Biochemist: The target is a DUF3168 domain-containing protein: MSVRENIASNLLSVISAISSPDIIKATRQPFQLDELSDKQYPAVIVQTSEETREDQELGDGARTRIGTIDFVILGFVKGAEVNIDTKRNELITAIETALESDITRSSNALDTEVTSVETDEGTLFPIGGIRMVVRCTYEFQAGTP

The starting design is an 85-residue minibinder: SREERRRAYRRRIVAFMRRVIARIERGIERGEDPEKLLERAEKMIQIISNILEANPGDNSEFIRNMKEAYERFKALEERLKALNQ

Here is the predicted structure of the unmutated complex.
Amino acid sequence: MSVRENIASNLLSVISAISSPDIIKATRQPFQLDELSDKQYPAVIVQTSEETREDQELGDGARTRIGTIDFVILGFVKGAEVNIDTKRNELITAIETALESDITRSSNALDTEVTSVETDEGTLFPIGGIRMVVRCTYEFQAGTP
Amino acid sequence: SREERRRAYRRRIVAFMRRVIARIERGIERGEDPEKLLERAEKMIQIISNILEANPGDNSEFIRNMKEAYERFKALEERLKALNQ
Repeated sequence: MSVRENIASNLLSVISAISSPDIIKATRQPFQLDELSDKQYPAVIVQTSEETREDQELGDGARTRIGTIDFVILGFVKGAEVNIDTKRNELITAIETALESDITRSSNALDTEVTSVETDEGTLFPIGGIRMVVRCTYEFQAGTP
Repeated sequence: SREERRRAYRRRIVAFMRRVIARIERGIERGEDPEKLLERAEKMIQIISNILEANPGDNSEFIRNMKEAYERFKALEERLKALNQ
């Protein structure tokens, strides 16, 4: 298993285990929102995104490299006008807390950082959407397939 | 250019090391598990040691910053070992 795949799998596992709010559907597969019943919210998609591997070495002959990989987390809640923004914020906080419980992604990464948090502008009401970018930094060896 | 990308990459590595130092320091303040924090510090020490060993005699700003980070992680390692007793 690649470091990339191990990190993606860990992120899904950690998010799936969130219980406050209880994450009803967590997946790495895209889905259409009209396929979800009301009982399947909150729902979360974890997607692998951009990865940066620099081919520059960290010194003469050194094979050690430090790369980054971004994951996009899309979250969806359902609610009423009075509480939809609160539900978006609660989901964001729950994901942040879950990621902080294991910064190293079961020793696959050196660090996990949330670099961006965005909420929708209400155009999906009664669905509230969130988008988070999670950056994981990891060590690899140059020239290793 | 290639040299510009190399300098940018090196700056990102230094910034990354400093962020990890700050996170471990905050973890100590918050009472997070010292054994987990120690494991992080020791991993970072190993990585920096590998970089320094590959660059004997290098006097670049990057290597000086790596040596500084190494000493900061060693200090955190000592603090964390004391907390684990």

How does it sit?

Structural biologist: Every structure and effect here comes from a computed prediction of the interface, not from measurement. Two binder helices cover the target's hydrophobic L58, I66 and L110, while binder arginines and a lysine pair with the acidic residues around them. Each mutant is made from the parent, the best design so far, and succeeds it only if predicted to bind better.

Biochemist: Binder Y9 rests against target E54 and L58 and hydrogen-bonds to the I66 backbone. My claim is that Y9S is a better predicted binder than the parent. Agree or disagree?

Structural biologist: Disagree; it is predicted to bind far worse. No reliable pose emerges. Serine keeps a hydroxyl, but probably cannot reach that backbone or fill the ring's space.

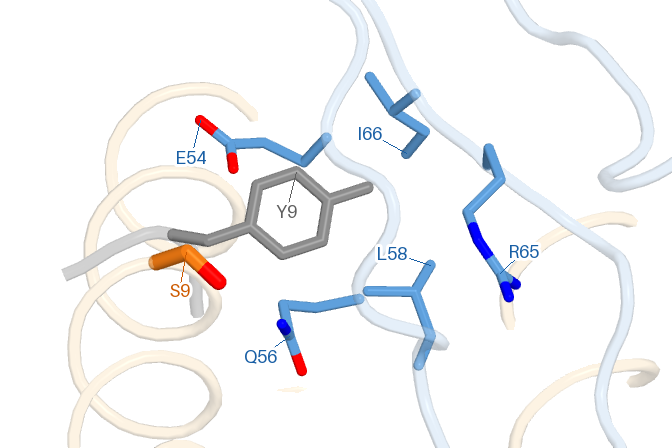
Y9S laid onto the parent's pose near target E54, L58 and I66, with the old side chain gray, the new one orange and target residues blue. Throughout, dashed lines are the polar contacts of just the one model drawn; the description keeps to bonds found in a majority of the models.

Biochemist: Binder R19, in helix 1, forms a salt bridge with target E113. Is R19L harmful or helpful?

Structural biologist: Neither; the prediction is roughly neutral. Leucine only grazes target D111, and binder R23 loses its hydrogen bond to the target's T112 backbone. The bridge seems dispensable, though the parent keeps R19.

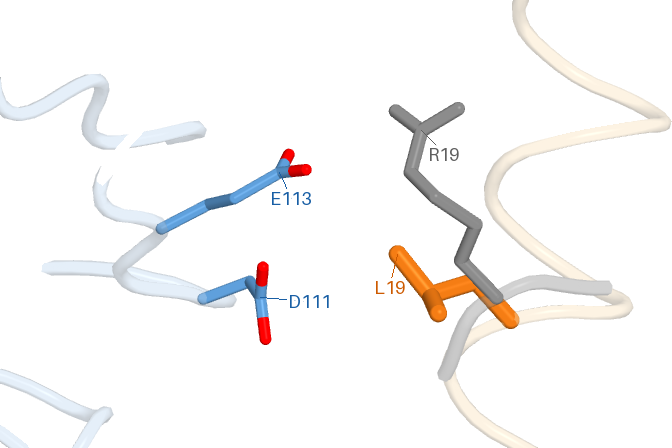
R19L beside target D111 and E113.

Biochemist: Y9A removes the binder's ring from target E54 and L58, while I47L changes a helix 2 residue touching target L110 and E139. Would this mutant be preferred?

Structural biologist: No, the parent is expected to bind better. Alanine touches target E57, and leucine shifts to target I66. Losing tyrosine's hydrogen bond may matter, but either replacement could be responsible.

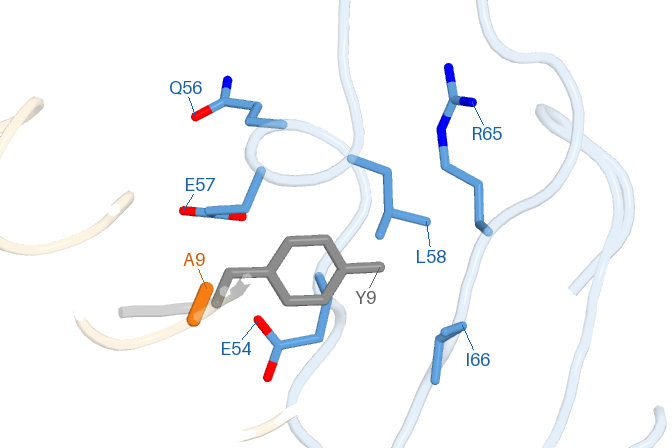
Y9A among target E54, E57, L58 and I66.

Biochemist: Binder A54, at the end of helix 2, lies against target A62. Suppose someone swaps in A54L. Is that an upgrade?

Structural biologist: No, a large predicted downgrade, with no dependable placement of the binder. There may be room for only a small side chain against this target loop.

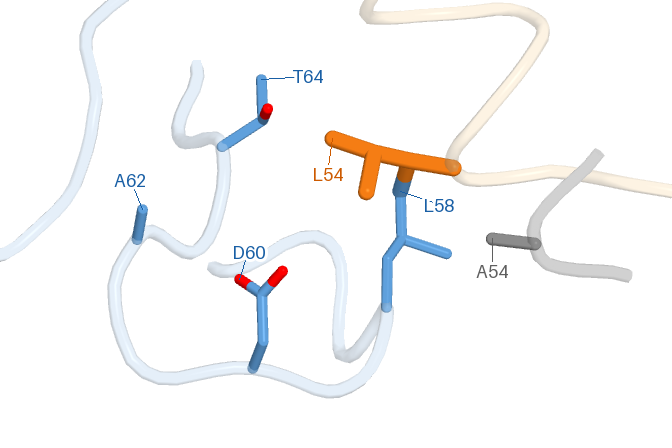
A54L near target L58, D60, A62 and T64.

Biochemist: Binder R23 pairs with target D111 and bonds to the T112 backbone; binder I47 touches target L110 and E139. Does R23Q with I47R give the target a stronger partner?

Structural biologist: No, a far weaker one in the prediction, and its pose is uncertain. Glutamine gives up a charge, and arginine puts one into a largely hydrophobic contact. Either could hurt.

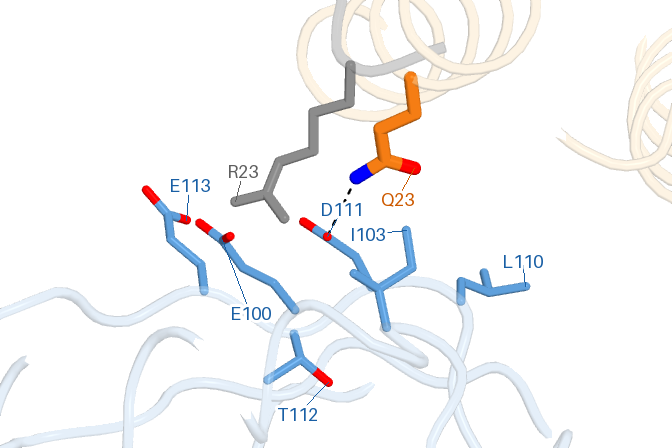
R23Q near target I103, D111 and T112.

Biochemist: Binder K43, in helix 2, leans on target L110 and forms a salt bridge with E139. I claim K43Q improves predicted binding. Do you agree?

Structural biologist: I disagree; modelled binding is worse. Glutamine still touches target L110 but loses the bridge, and binder R12 also loses its pairing with target E54. The positive charge at 43 probably matters.

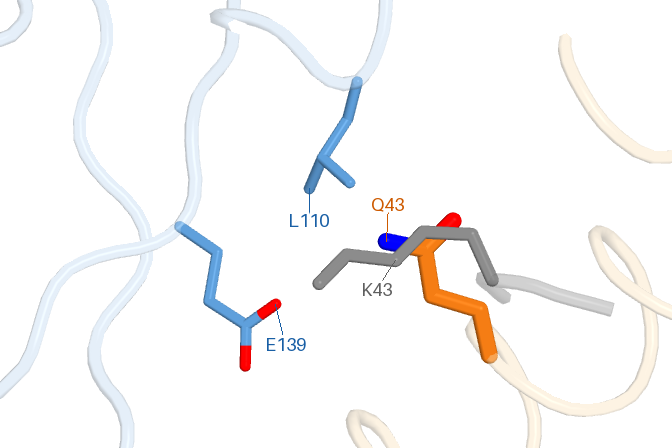
K43Q beside target L110 and E139.

Biochemist: Binder F16, in helix 1, sits on target L110, D111 and T137. Does F16M harm or help the complex?

Structural biologist: It is predicted to help, so this mutant becomes the parent. Methionine touches the same residues, while binder R23 reaches target I103 and binder N50 hydrogen-bonds to target T64. A flexible chain may let the helices settle better than a rigid ring does.

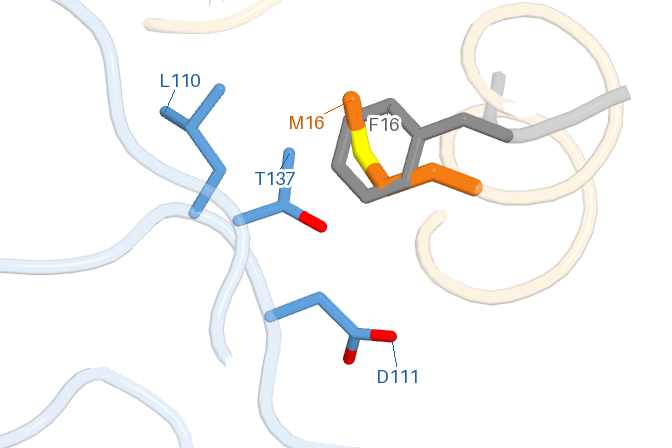
F16M against target L110, D111 and T137.

Biochemist: Binder M44, in helix 2, also contacts target L110. Would M44L be preferred over the new parent?

Structural biologist: No; neither is predicted to bind better, and M44 stays. Leucine just brushes target L110, suggesting that close packing from this position is not essential.

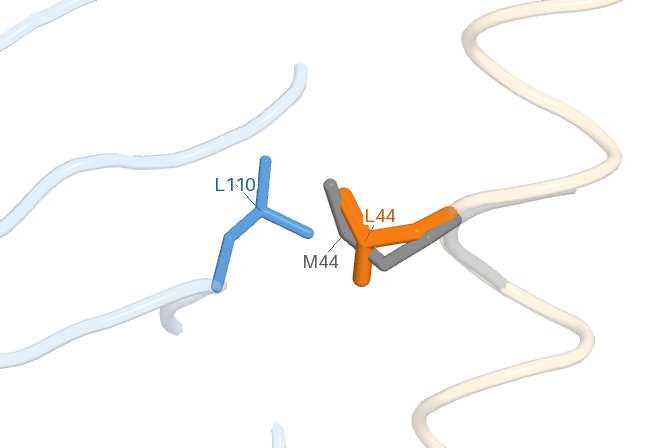
M44L next to target L110.

Biochemist: Binder R23 now bridges to target E100 and D111, touches I103 and bonds to the T112 backbone. Would reversing its charge with R23D be an upgrade?

Structural biologist: Yes, a predicted upgrade, carried forward alongside M16. Aspartate keeps only the contact with target I103; binder V20 also comes off target D111, and binder K43 off target L110. These contacts do not explain the gain.

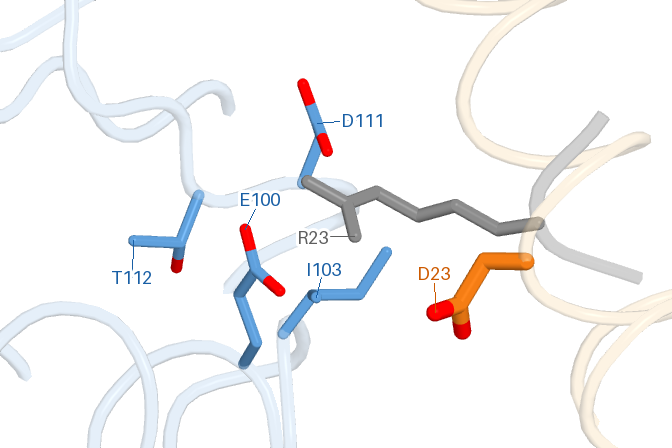
R23D near target E100, I103, D111 and T112.

Biochemist: Binder I13, in helix 1, meets target I66, while binder D58, in a loop, has no lasting contact. Does I13V with D58E make a stronger partner?

Structural biologist: No, a weaker one, as modelled. Valine still meets target I66, and glutamate finds no regular partner. The smaller valine may pack less snugly, but its effect cannot be separated from that of D58E.

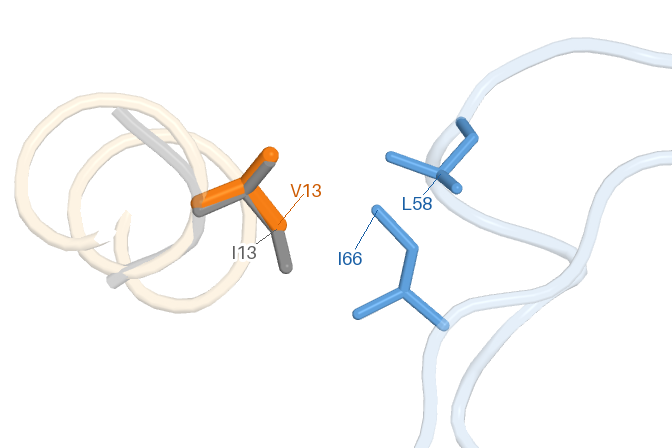
I13V beside target L58 and I66.

Biochemist: Y9F removes the binder hydroxyl that bonds to target I66, and D23K changes the residue resting on target I103. Claim: together they beat the parent. Agree or disagree?

Structural biologist: Disagree; predicted binding is worse. Phenylalanine touches target E54, E57 and I66 without the hydrogen bond. Lysine keeps target I103, pairs with D111 and bonds to the T112 backbone. The missing hydroxyl is a plausible cause, though not an isolated one.

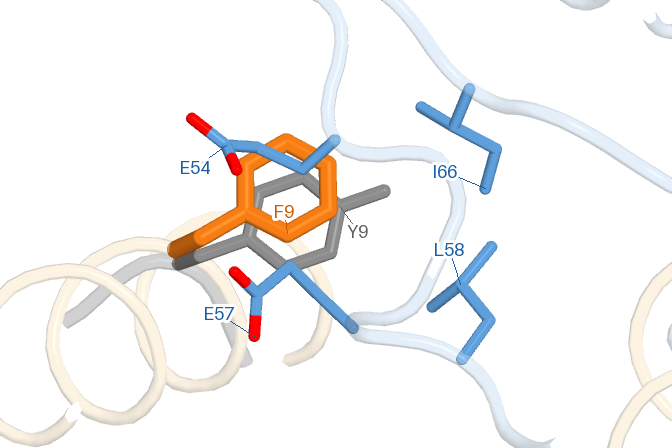
Y9F among target E54, E57, L58 and I66.

Biochemist: Binder D23 touches only the target's hydrophobic I103. Is D23I harmful or helpful?

Structural biologist: Harmful, by the prediction. Isoleucine keeps that contact, and binder V20 regains target D111. With target acids nearby, this site may suit a polar side chain better.

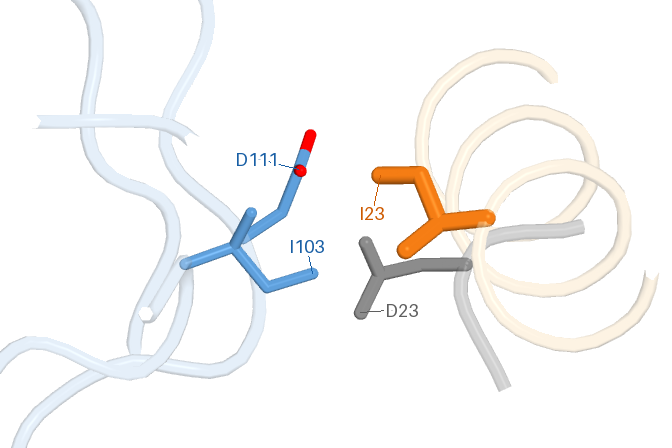
D23I near target I103 and D111.

Biochemist: Binder M16 covers target L110, D111 and T137, and the binder's loop residue N55 hydrogen-bonds to the target's L58 backbone. Would M16I with N55W be preferred?

Structural biologist: No, the parent is predicted to bind far better. Isoleucine retains only target T137, and tryptophan lies against target L58 and G59 without the hydrogen bond. Both poorer packing at 16 and the lost bond could contribute.

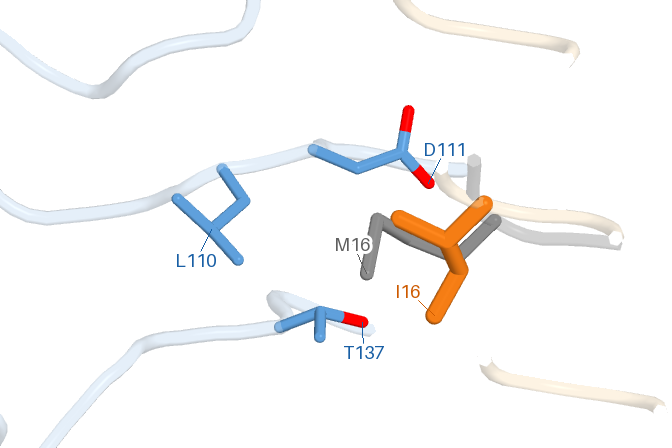
M16I near target L110, D111 and T137.

Biochemist: Binder I47 now touches target T64, L110 and E139. Suppose it is trimmed by I47V. An upgrade?

Structural biologist: No, a computed downgrade. Valine touches target I66 and E139 but leaves T64 and L110, and binder D23 ends up near the like-charged target D111. Isoleucine's extra carbon probably helps span this patch.

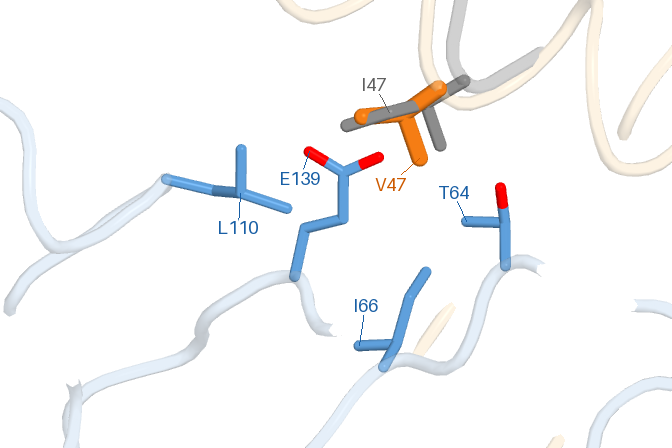
I47V among target T64, I66, L110 and E139.

Biochemist: Back to binder D23, against target I103. Does D23F give the target a stronger partner?

Structural biologist: No, it is expected to be much weaker. The ring touches target I103, while binder R26 gains a bridge to target E100 and binder R40 engages target L110. Those gains do not explain the drop, but it fits the idea that position 23 disfavors hydrophobic side chains.

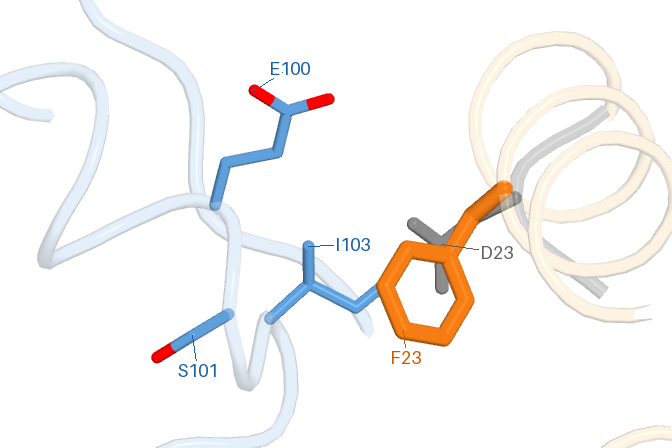
D23F near target E100, S101 and I103.

Biochemist: In helix 1, binder R12 sits near the like-charged target R135, and binder V20 only skims target I103, L110 and D111. I claim R12Y with V20I improves on the parent. Agreed?

Structural biologist: No; predicted binding is far worse. Tyrosine contacts target T68 and R135 and hydrogen-bonds to T137, and isoleucine meets target L110 and D111. However, binder M16 loses target L110, so the added bulk may disturb existing packing. Neither replacement can be blamed alone.

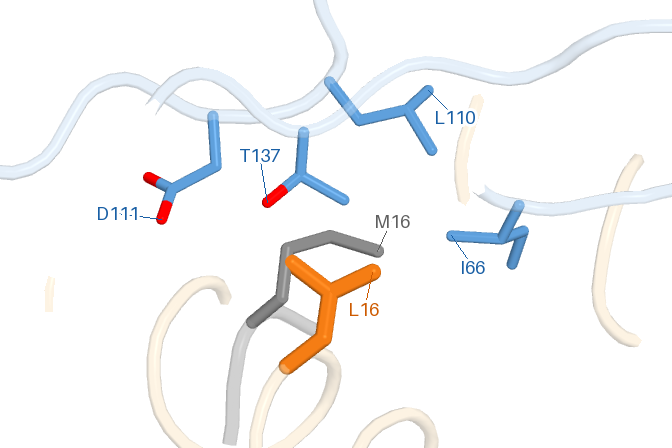
R12Y near target T68, R135 and T137.

Biochemist: Binder D23 rests on target I103, and binder R40, in helix 2, on target T104. Is D23K with R40H harmful or helpful?

Structural biologist: Helpful, as predicted, and both are kept. Lysine holds target I103 and adds a bridge to D111 and a bond to the T112 backbone. Histidine touches target I103 and T104 and bonds to the L110 backbone. Binder Y9, I13 and M16 also gain packing. Lysine suits this acidic edge, and the compact histidine may fit well beside it, but the credit belongs to the pair.

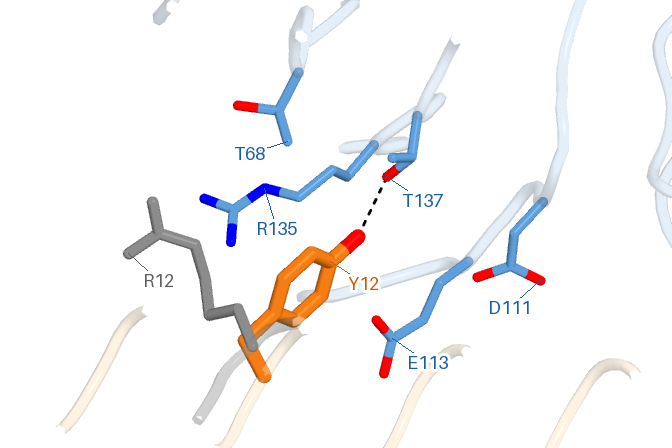
R12Y with target T68, R135 and T137.

Biochemist: Which design comes out best overall?

Structural biologist: That last mutant, which is predicted to bind far better than the start and has a confidently modelled interface. It differs from the starting design by F16M, R23K and R40H.

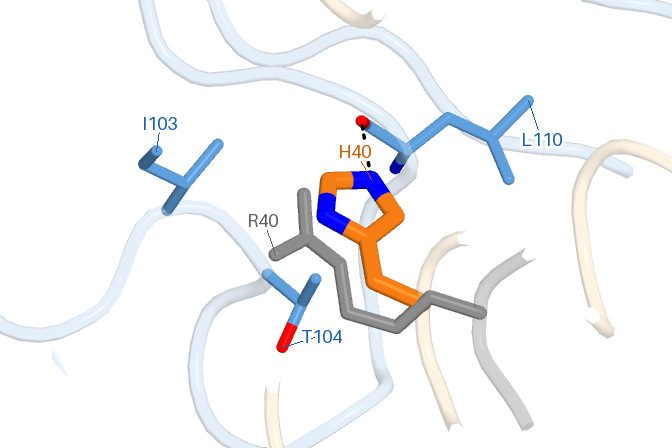
R40H beside target I103, T104 and L110.

Structural biologist: Its sequence is: SREERRRAYRRRIVAMMRRVIAKIERGIERGEDPEKLLEHAEKMIQIISNILEANPGDNSEFIRNMKEAYERFKALEERLKALNQ

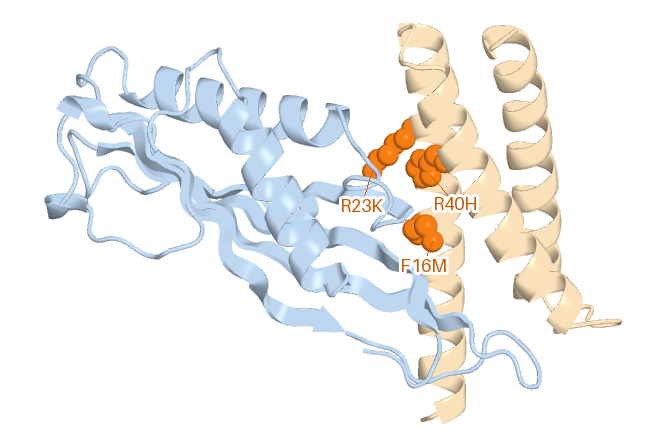
The whole final complex, with the target pale blue, the binder pale orange and the side chains changed by F16M, R23K and R40H as orange spheres.

Biochemist: So what does this target want from a binder?

Structural biologist: The predictions favor well-fitted hydrophobic cover over target L58, I66 and L110. On the binder, that means tyrosine at 9, whose hydroxyl also reaches the target backbone, flexible methionine at 16, and isoleucine at 47 and probably 13. Around that core they favor polar contacts: lysine at 43 facing target E139, and lysine at 23 with histidine at 40 along target L110 to T112. Binder positions 19 and 44 tolerate leucine. The predictions argue against shrinking 9 or 47, neutralizing 43, putting a hydrophobic residue at 23, or adding bulk at 54.